# Side-chain swaps in a minibinder against an HTH gntR-type domain-containing protein

An arginine projecting from a helix, with an acidic residue one turn away on either side, marked the binding site on this HTH gntR-type domain-containing protein from Actinomycetes. Beside it lay a nonpolar patch of valine, leucine and methionine.

Target sequence: MPPAQTPASRADVVCEALRRAILDGVLQPGQPLVERELADMLGVSKTPVREALKQLRSTGLVEVVSFQGVRVRELDADYVGKLYAARASTEPSAVRLAVQRLGATEHAAAHTALQTAAECASRGDRTGMGIANRAFHRVLYTASDNGFLCDFLDRLQDLTAFAATTGWRLRATFEQEAAEHAAILAAVEQGDADLAERLAREHIEKAARTLSETLPDAGHEG

Starting minibinder, 65 residues: SYFDRNDPVVQRARAQAAGYIKNDNDLQYFFILVRLWQADGIDDADELARRFRYYMERLAEDGAR

Predicted structure:
């Protein structure tokens, strides 16, 4: 089925702008998001802003806090650890199933995503890097052709991008991660389901440890 | 109509906003917002650039909190 033919709604475009601002950290974790202020800043009415904030809530990037209204989600080591544990329990298996379903096959879109990530890195575009990395992983797990796995993993994508871009601002790990992605893709294209699953799991678990060391601890002890 | 990054109006606005486009991330903001504003009927390069500068200034102010 071809992509949607209609132009993006104003809410979709506002959502894209705000998502990028959150991923690059200029709308900071915990920062209040006031509809009137965002509408003034963007030069649009409040309606598309309200709709965009609803979309961002559904992806987890934005949260409602009692008596405080809407804000950018707080990230801490505990929250991200749980996010990556959910990925580790599911995504490697989806990659294995994709390889079992398709065998040794080329994934041109995965190569394109990795090339895009490298180009973004060379230009200092960390948000573009995060988006491209999510596209890479998505090509692989959607090849499983399992809607339950895809729907679950899709819901984690924006938060994963947010965690990754936040981590990269604090600790430069992109080159190592790019090598890990290339190795996963090679195993996938060779049809080696066991290796692909193992490398995907190791990659996710390593990223979780790195982020746990980089992000602030959840709450205070005491 | 569909958004064209090579539209002379868009490119002139980009040039006028160049001081606020320091990297590819800023450039993506520029294209996203200009698409939004052109859809609202704003097709004057000076106005597009002015709006983008205002957005970037407000975004930086909010991010500094």
């Amino acid at each position: 089925m071809p992509p949607a033919q209609t132009p993006a709604s104003r809410a979709d475009v506002v959502c894209e702008a705000l998502r990028r601002a959150i991923l690059d950290g200029v709308l900071q974790p915990g920062q209040p998001l006031v509809e009137r202020e965002l509408a003034d800043m963007l030069g649009v009415s409040k309606t598309p802003v309200r709709e965009a904030l609803k979309q961002l809530r559904s992806t987890g990037l934005v949260e409602v806090v009692s008596f405080q209204g809407v804000r950018v989600r707080e990230l801490d080591a505990d929250y991200v650890g749980k996010l990556y544990a959910a990925r580790a329990s599911t995504e490697p298996s989806a990659v294995r199933l994709a390889v079992q379903r398709l065998g040794a096959t080329e994934h041109a879109a995965a190569h394109t995503a990795l090339q895009t990530a490298a180009e973004c890195a060379s230009r200092g575009d960390r948000t573009g890097m995060g988006i491209a990395n999510r596209a890479f992983h998505r090509v692989l797990y959607t090849a499983s052709d399992n809607g339950f796995l895809c729907d679950f993993l899709d819901r984690l994508q924006d938060l994963t991008a947010f965690a990754a871009t936040t981590g990269w601002r604090l600790r430069a790990t992109f080159e190592q991660e790019a090598a890990e992605h290339a190795a996963i893709l090679a195993a996938v294209e060779q049809g080696d389901a066991d290796l692909a699953e193992r490398l995907a799991r190791e990659h996710i678990e390593k990223a979780a440890r790195t982020l746990s060391e980089t992000l602030p601890d959840a709450g205070h002890e005491g | 109509s569909y958004f064209d990054r090579n539209d002379p109006v868009v490119q002139r606005a980009r040039a006028q906003a160049a001081g606020y486009i320091k990297n590819d991330n800023d450039l993506q903001y520029f294209f996203i917002l200009v698409r939004l504003w052109q859809a609202d009927g704003i097709d004057d390069a000076d106005e597009l650039a002015r709006r983008f500068r205002y957005y970037m200034e407000r975004l930086a102010e909010d991010g500094a909190r």

The binder's second helix ran past that arginine, target Arg20, while its third helix lay against target Val26, Met41 and Leu42. Nothing was measured in the laboratory: all structures were predicted, and each effect was judged from the computed interface.

## Round 1: Y29F

Y29F made a poorer predicted binder than the starting design. Tyr29, in the binder's second helix, had rested against target Arg20, Ala21 and Asp24, hydrogen bonding to Asp24 and to the backbone of the other two. Phenylalanine probably kept the bulk without the hydroxyl that compensated for it, although the variant could not be placed reliably.

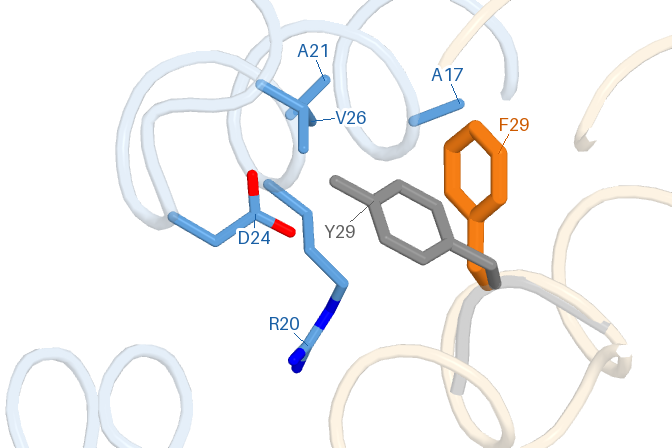
Y29F laid onto the earlier design's pose, with the old side chain gray, the new one orange and target residues, including Arg20, Ala21 and Asp24, blue. Only one of the repeated predictions is pictured each time, with dashes for its possible hydrogen bonds; the text counts only contacts that most of the models share.

## Round 2: Y29V+Y55W

Predicted binding was weaker with Y29V+Y55W. Valine could not supply the hydrogen bonds of binder Tyr29, and tryptophan enlarged a third-helix residue that had lain against target Met41 and Leu42. No dependable complex emerged, and either swap could have been responsible.

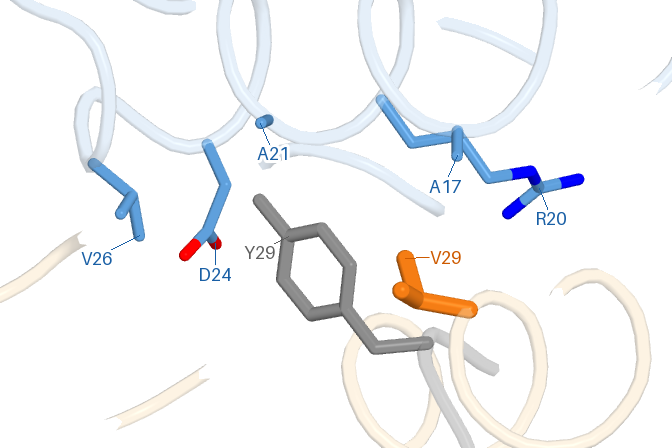
Y29V beside target Arg20, Ala21 and Asp24.

## Round 3: Y54N

The third-helix swap Y54N weakened predicted binding. Binder Tyr54 had formed a hydrogen bond with target Asp40. Asparagine can also donate one, but may have been too short to span the gap; its position remained uncertain.

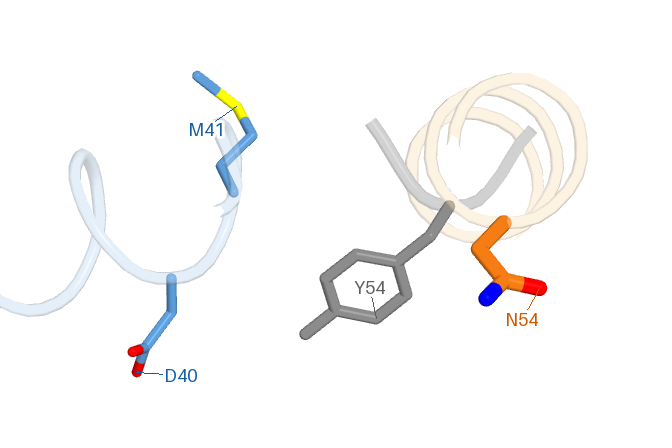
Y54N with target Asp40 and Met41.

## Round 4: I32Y

I32Y gave a poorer predicted binder, so the start remained the best design so far. Ile32, in the binder's second helix, had sat against target Glu16 and Ala17. A large aromatic ring may have fitted badly so close to the target helix, though there was no trustworthy arrangement to confirm this.

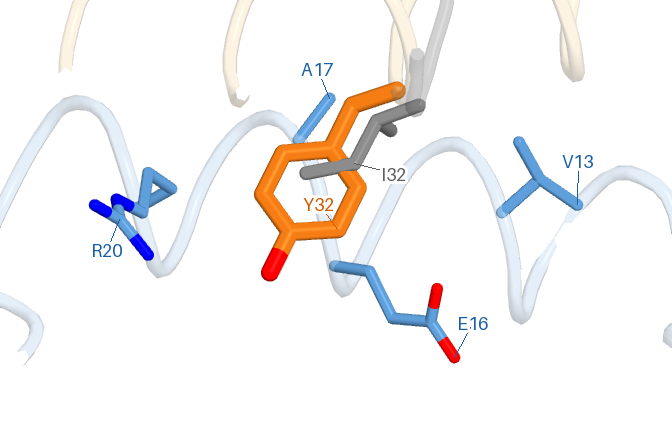
I32Y facing target Val13, Glu16, Ala17 and Arg20.

## Round 5: Y29T+R65T

Y29T+R65T produced a better predicted binder, and both swaps were carried forward. Binder Thr29 gave up the tyrosine's hydrogen bonds and only grazed target Arg20, while position 65, at the binder's tail, had no lasting contact before or after.

Elsewhere, binder Asn25 gained contact with target Thr127. Binder Asp24 no longer packed against target Arg123, binder Arg35 lost its salt bridge to target Glu16, and binder Arg51 lost its hydrogen bond to the backbone of target Gly43. These changes did not readily explain the gain. Possibly a small polar residue let the helix settle differently while still suiting its charged surroundings.

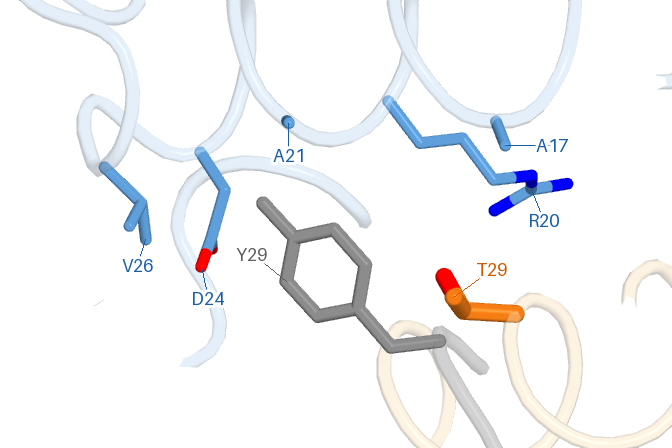
Y29T beside target Arg20, Ala21 and Asp24.

## Round 6: I32D

With I32D, predicted binding became stronger, and the swap was kept. In the best design so far, binder Ile32 had touched target Val13 and Glu16; aspartate instead formed a salt bridge with target Arg20. That arginine also gained a hydrogen bond from binder Thr29 and contact with binder Asn25, while binder Leu33 met target Leu42. A short acidic side chain appeared to suit the arginine's neighborhood better than isoleucine or tyrosine had.

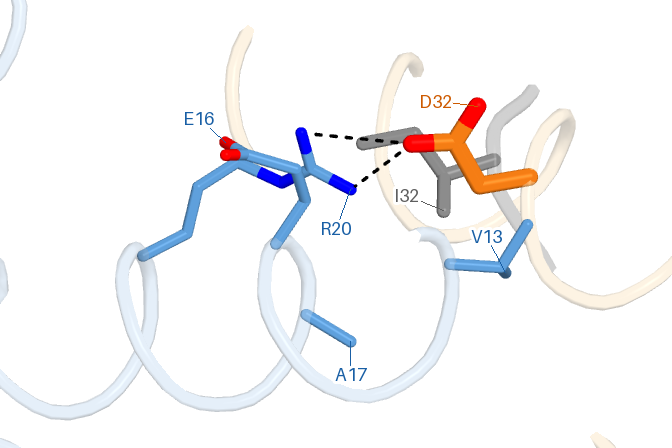
I32D facing target Val13, Glu16, Ala17 and Arg20.

## Round 7: T65R

Restoring the terminal arginine with T65R left predicted binding about the same, and Thr65 stayed. Neither residue engaged the target consistently. The indifference of this position suggested that Y29T had supplied the gain in round 5.

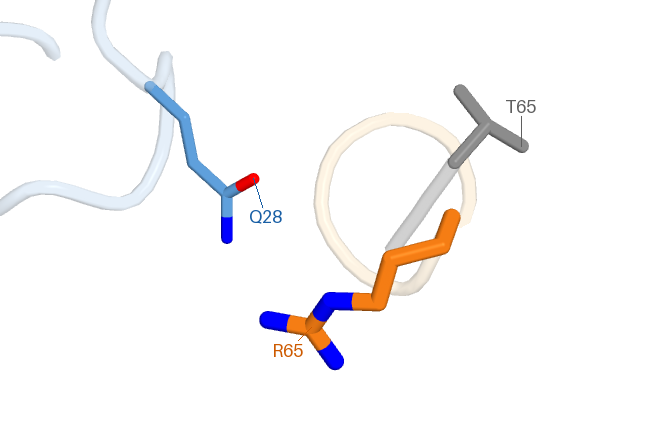
T65R shown with target Gln28.

## Round 8: N25W+D40V

N25W+D40V was a far poorer predicted binder. Near opposite ends of the second helix, binder Asn25 had hydrogen bonded to target Asp24 and touched target Arg20 and Thr127, while binder Asp40 had formed a salt bridge with target Arg10. Both swaps put hydrophobic groups where charged partners had been engaged. The variant had no reliable placement, and the two effects could not be separated.

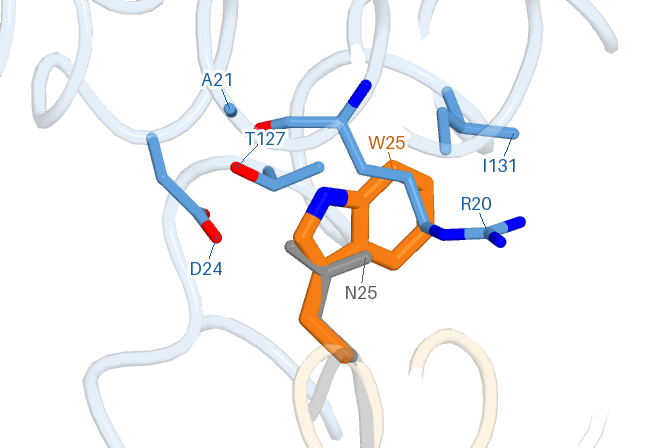
N25W laid onto the earlier design's pose, near target Arg20, Asp24 and Thr127.

## Round 9: L33R+D40N

Predicted binding was much weaker after L33R+D40N. Binder Leu33 had made a nonpolar contact with target Leu42, an unpromising setting for a long, charged arginine. Asparagine at binder position 40 kept the aspartate's size but removed the charge that had paired with target Arg10. Either change might explain why no convincing complex was obtained.

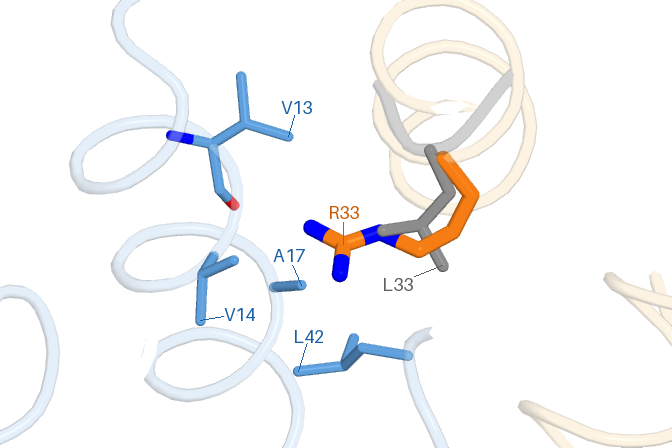
L33R laid onto the earlier design's pose, among target Val13, Val14, Ala17 and Leu42.

## Round 10: N25K

The single swap N25K yielded a poorer predicted binder. Lysine replaced the asparagine's hydrogen bond to target Asp24 with a salt bridge and stayed against target Arg20, but lost target Thr127. The new ion pair may not have repaid that loss, or the cost of bringing a positive charge close to the arginine.

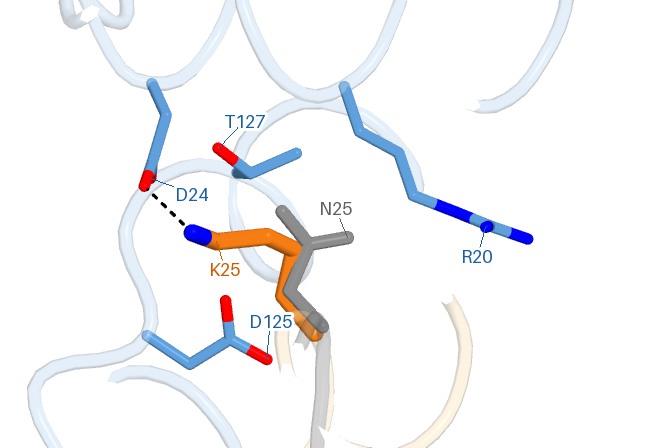
N25K with target Arg20, Asp24 and Thr127.

## Round 11: N25A

N25A made no appreciable difference to predicted binding and was not adopted. Alanine lost the contacts with target Arg20 and Asp24 but still touched target Thr127, and binder Asn23 came against target Asp125. The hydrogen bond from binder Asn25 therefore seemed dispensable, pointing to lysine's length or charge as the difficulty in the previous round.

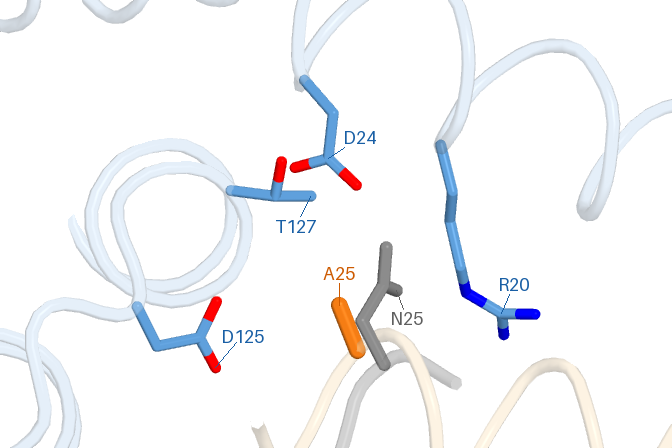
N25A with target Arg20, Asp24, Asp125 and Thr127.

## Round 12: L59Q

L59Q greatly weakened predicted binding. Leu59, in the binder's third helix, had nestled among target Ala21, Val26, Leu27 and Met41. Glutamine is of broadly similar size, but its amide would probably shed water there without finding good hydrogen-bond partners. How the variant sat on the target was left unresolved.

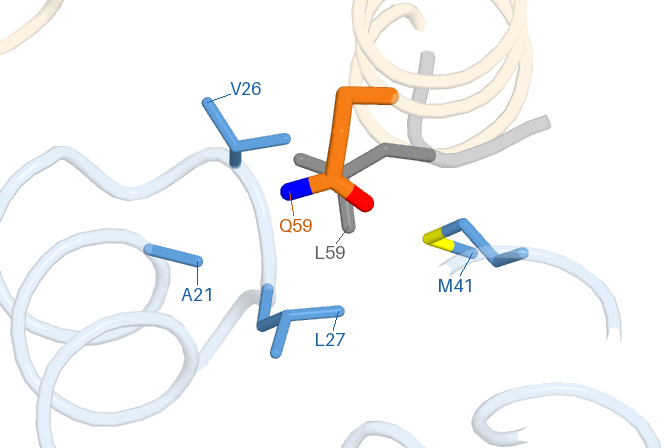
L59Q among target Ala21, Val26, Leu27 and Met41.

## Round 13: L36Q+Y55P

A far poorer predicted binder resulted from L36Q+Y55P. Binder Leu36 had lain against target Arg10, Val13 and Val44, and binder Tyr55 had covered target Met41 and Leu42. Glutamine made a largely hydrophobic contact polar, while proline removed a ring and could have distorted the third helix. No credible binding arrangement remained, and neither swap could be singled out.

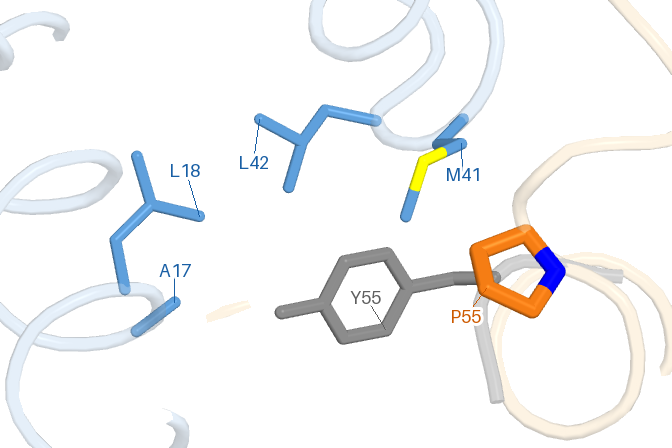
Y55P laid onto the earlier design's pose, near target Met41 and Leu42.

## Round 14: L59I

Predicted binding was essentially unchanged by L59I, so leucine was retained. Isoleucine still reached target Val26 and Leu27 but not Ala21 or Met41, and binder Asp62 picked up contact with that methionine. Set beside L59Q, this suggested that hydrophobic character mattered more here than exact branching.

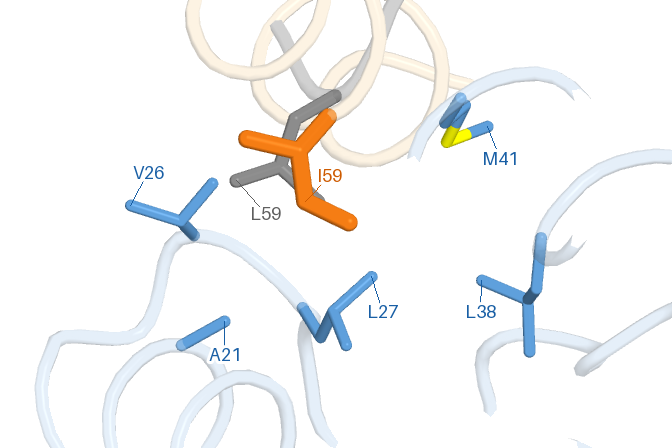
L59I among target Ala21, Val26, Leu27 and Met41.

## Round 15: D62L

D62L strengthened predicted binding, and the variant became the best design so far. Asp62, in the binder's third helix, had sat near the like-charged target Glu37. Leucine rested against target Leu27, and its backbone hydrogen bonded to target Gln31; binder Tyr2 also gained contact with target Pro2. The swap plausibly relieved repulsion while extending the nonpolar surface one helical turn beyond binder Leu59.

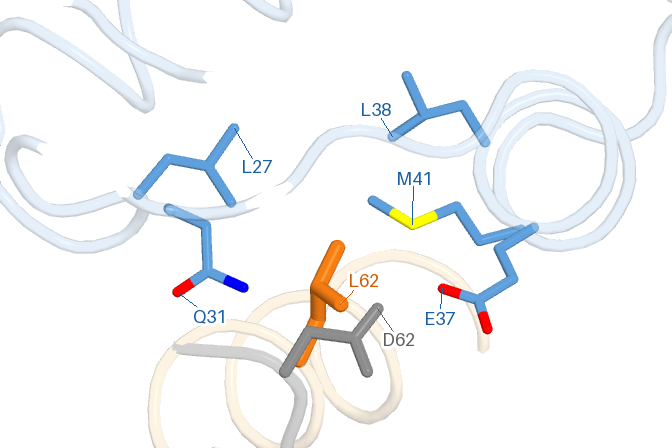
D62L with target Leu27, Gln31 and Glu37.

## Round 16: R35L+L62G

R35L+L62G made a much poorer predicted binder. Arg35, in the binder's second helix, had only brushed target Ala8, and leucine found no regular partner. Binder Gly62 lost target Leu27 and scarcely reached Gln31, and the contact between binder Tyr2 and target Pro2 disappeared. Lost packing and glycine's low helix propensity offered a likely explanation, but a contribution from R35L could not be excluded.

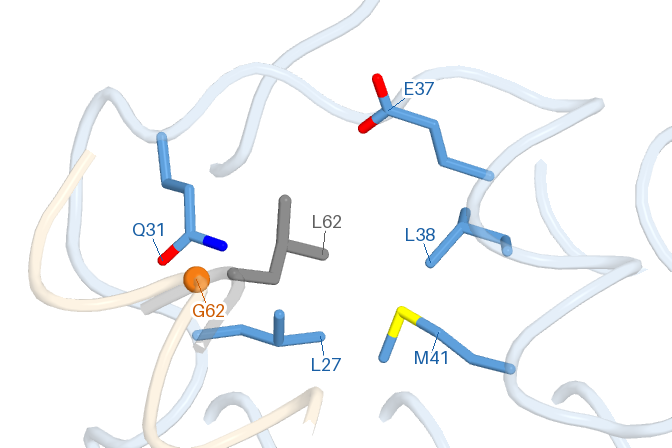
L62G with target Leu27, Gln31 and Glu37.

## Round 17: Y2G+R35W

Y2G+R35W was about as good a predicted binder as the best design so far, and neither swap was kept. Glycine in the binder's opening loop gave up target Pro2, whereas binder Trp35 traded the arginine's glancing contact with target Ala8 for packing against target Pro7, Ser9 and Val13. The loss and gain may have cancelled, or both may have mattered little.

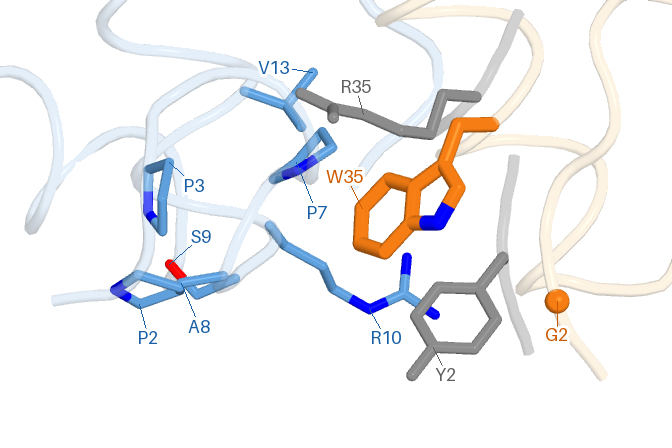
R35W and Y2G with target Pro2, Pro7, Ser9 and Val13.

## The design with Y29T+I32D+D62L+R65T

The best design overall came from round 15. It was a far better predicted binder than the start, with a confidently modelled interface.

Final sequence: SYFDRNDPVVQRARAQAAGYIKNDNDLQTFFDLVRLWQADGIDDADELARRFRYYMERLAELGAT

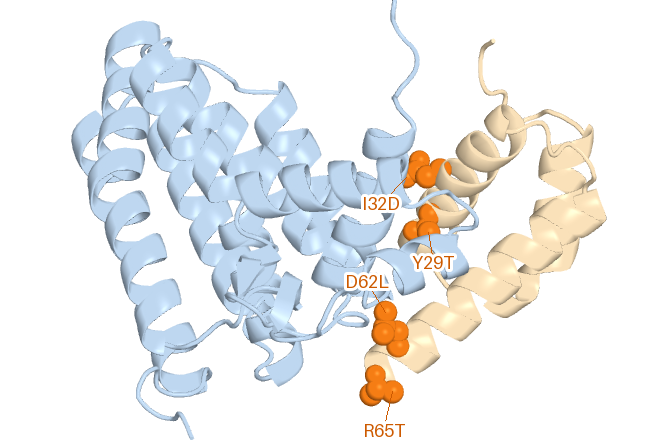
The whole final complex, with the target pale blue, the binder pale orange and the side chains that differ from the start as orange spheres.

## What the predictions favored

Around target Arg20, the predictions favored compact polar residues on the binder's second helix: threonine at 29 and aspartate at 32. Thr29 kept its hydrogen bond in the final complex, although the Asp32 salt bridge of round 6 was no longer evident. Binder position 25 accepted asparagine or alanine. Lysine there, phenylalanine at 29 and tyrosine at 32 were choices to avoid.

On the third helix, the predictions favored hydrophobic side chains facing target Val26, Leu27 and Met41: leucine or isoleucine rather than glutamine at binder position 59, and leucine rather than an acid at 62. Binder position 54 did better with tyrosine, which reached target Asp40, than with asparagine.

Binder Leu33, Leu36 and Tyr55 covered more of the nonpolar patch, and binder Asp40 paired with target Arg10. These were changed only in pairs, all with weaker predicted binding, so the cautious course was to preserve their chemistry and keep proline and glycine out of the contacting helices. The binder's terminal position 65 showed no preference between threonine and arginine.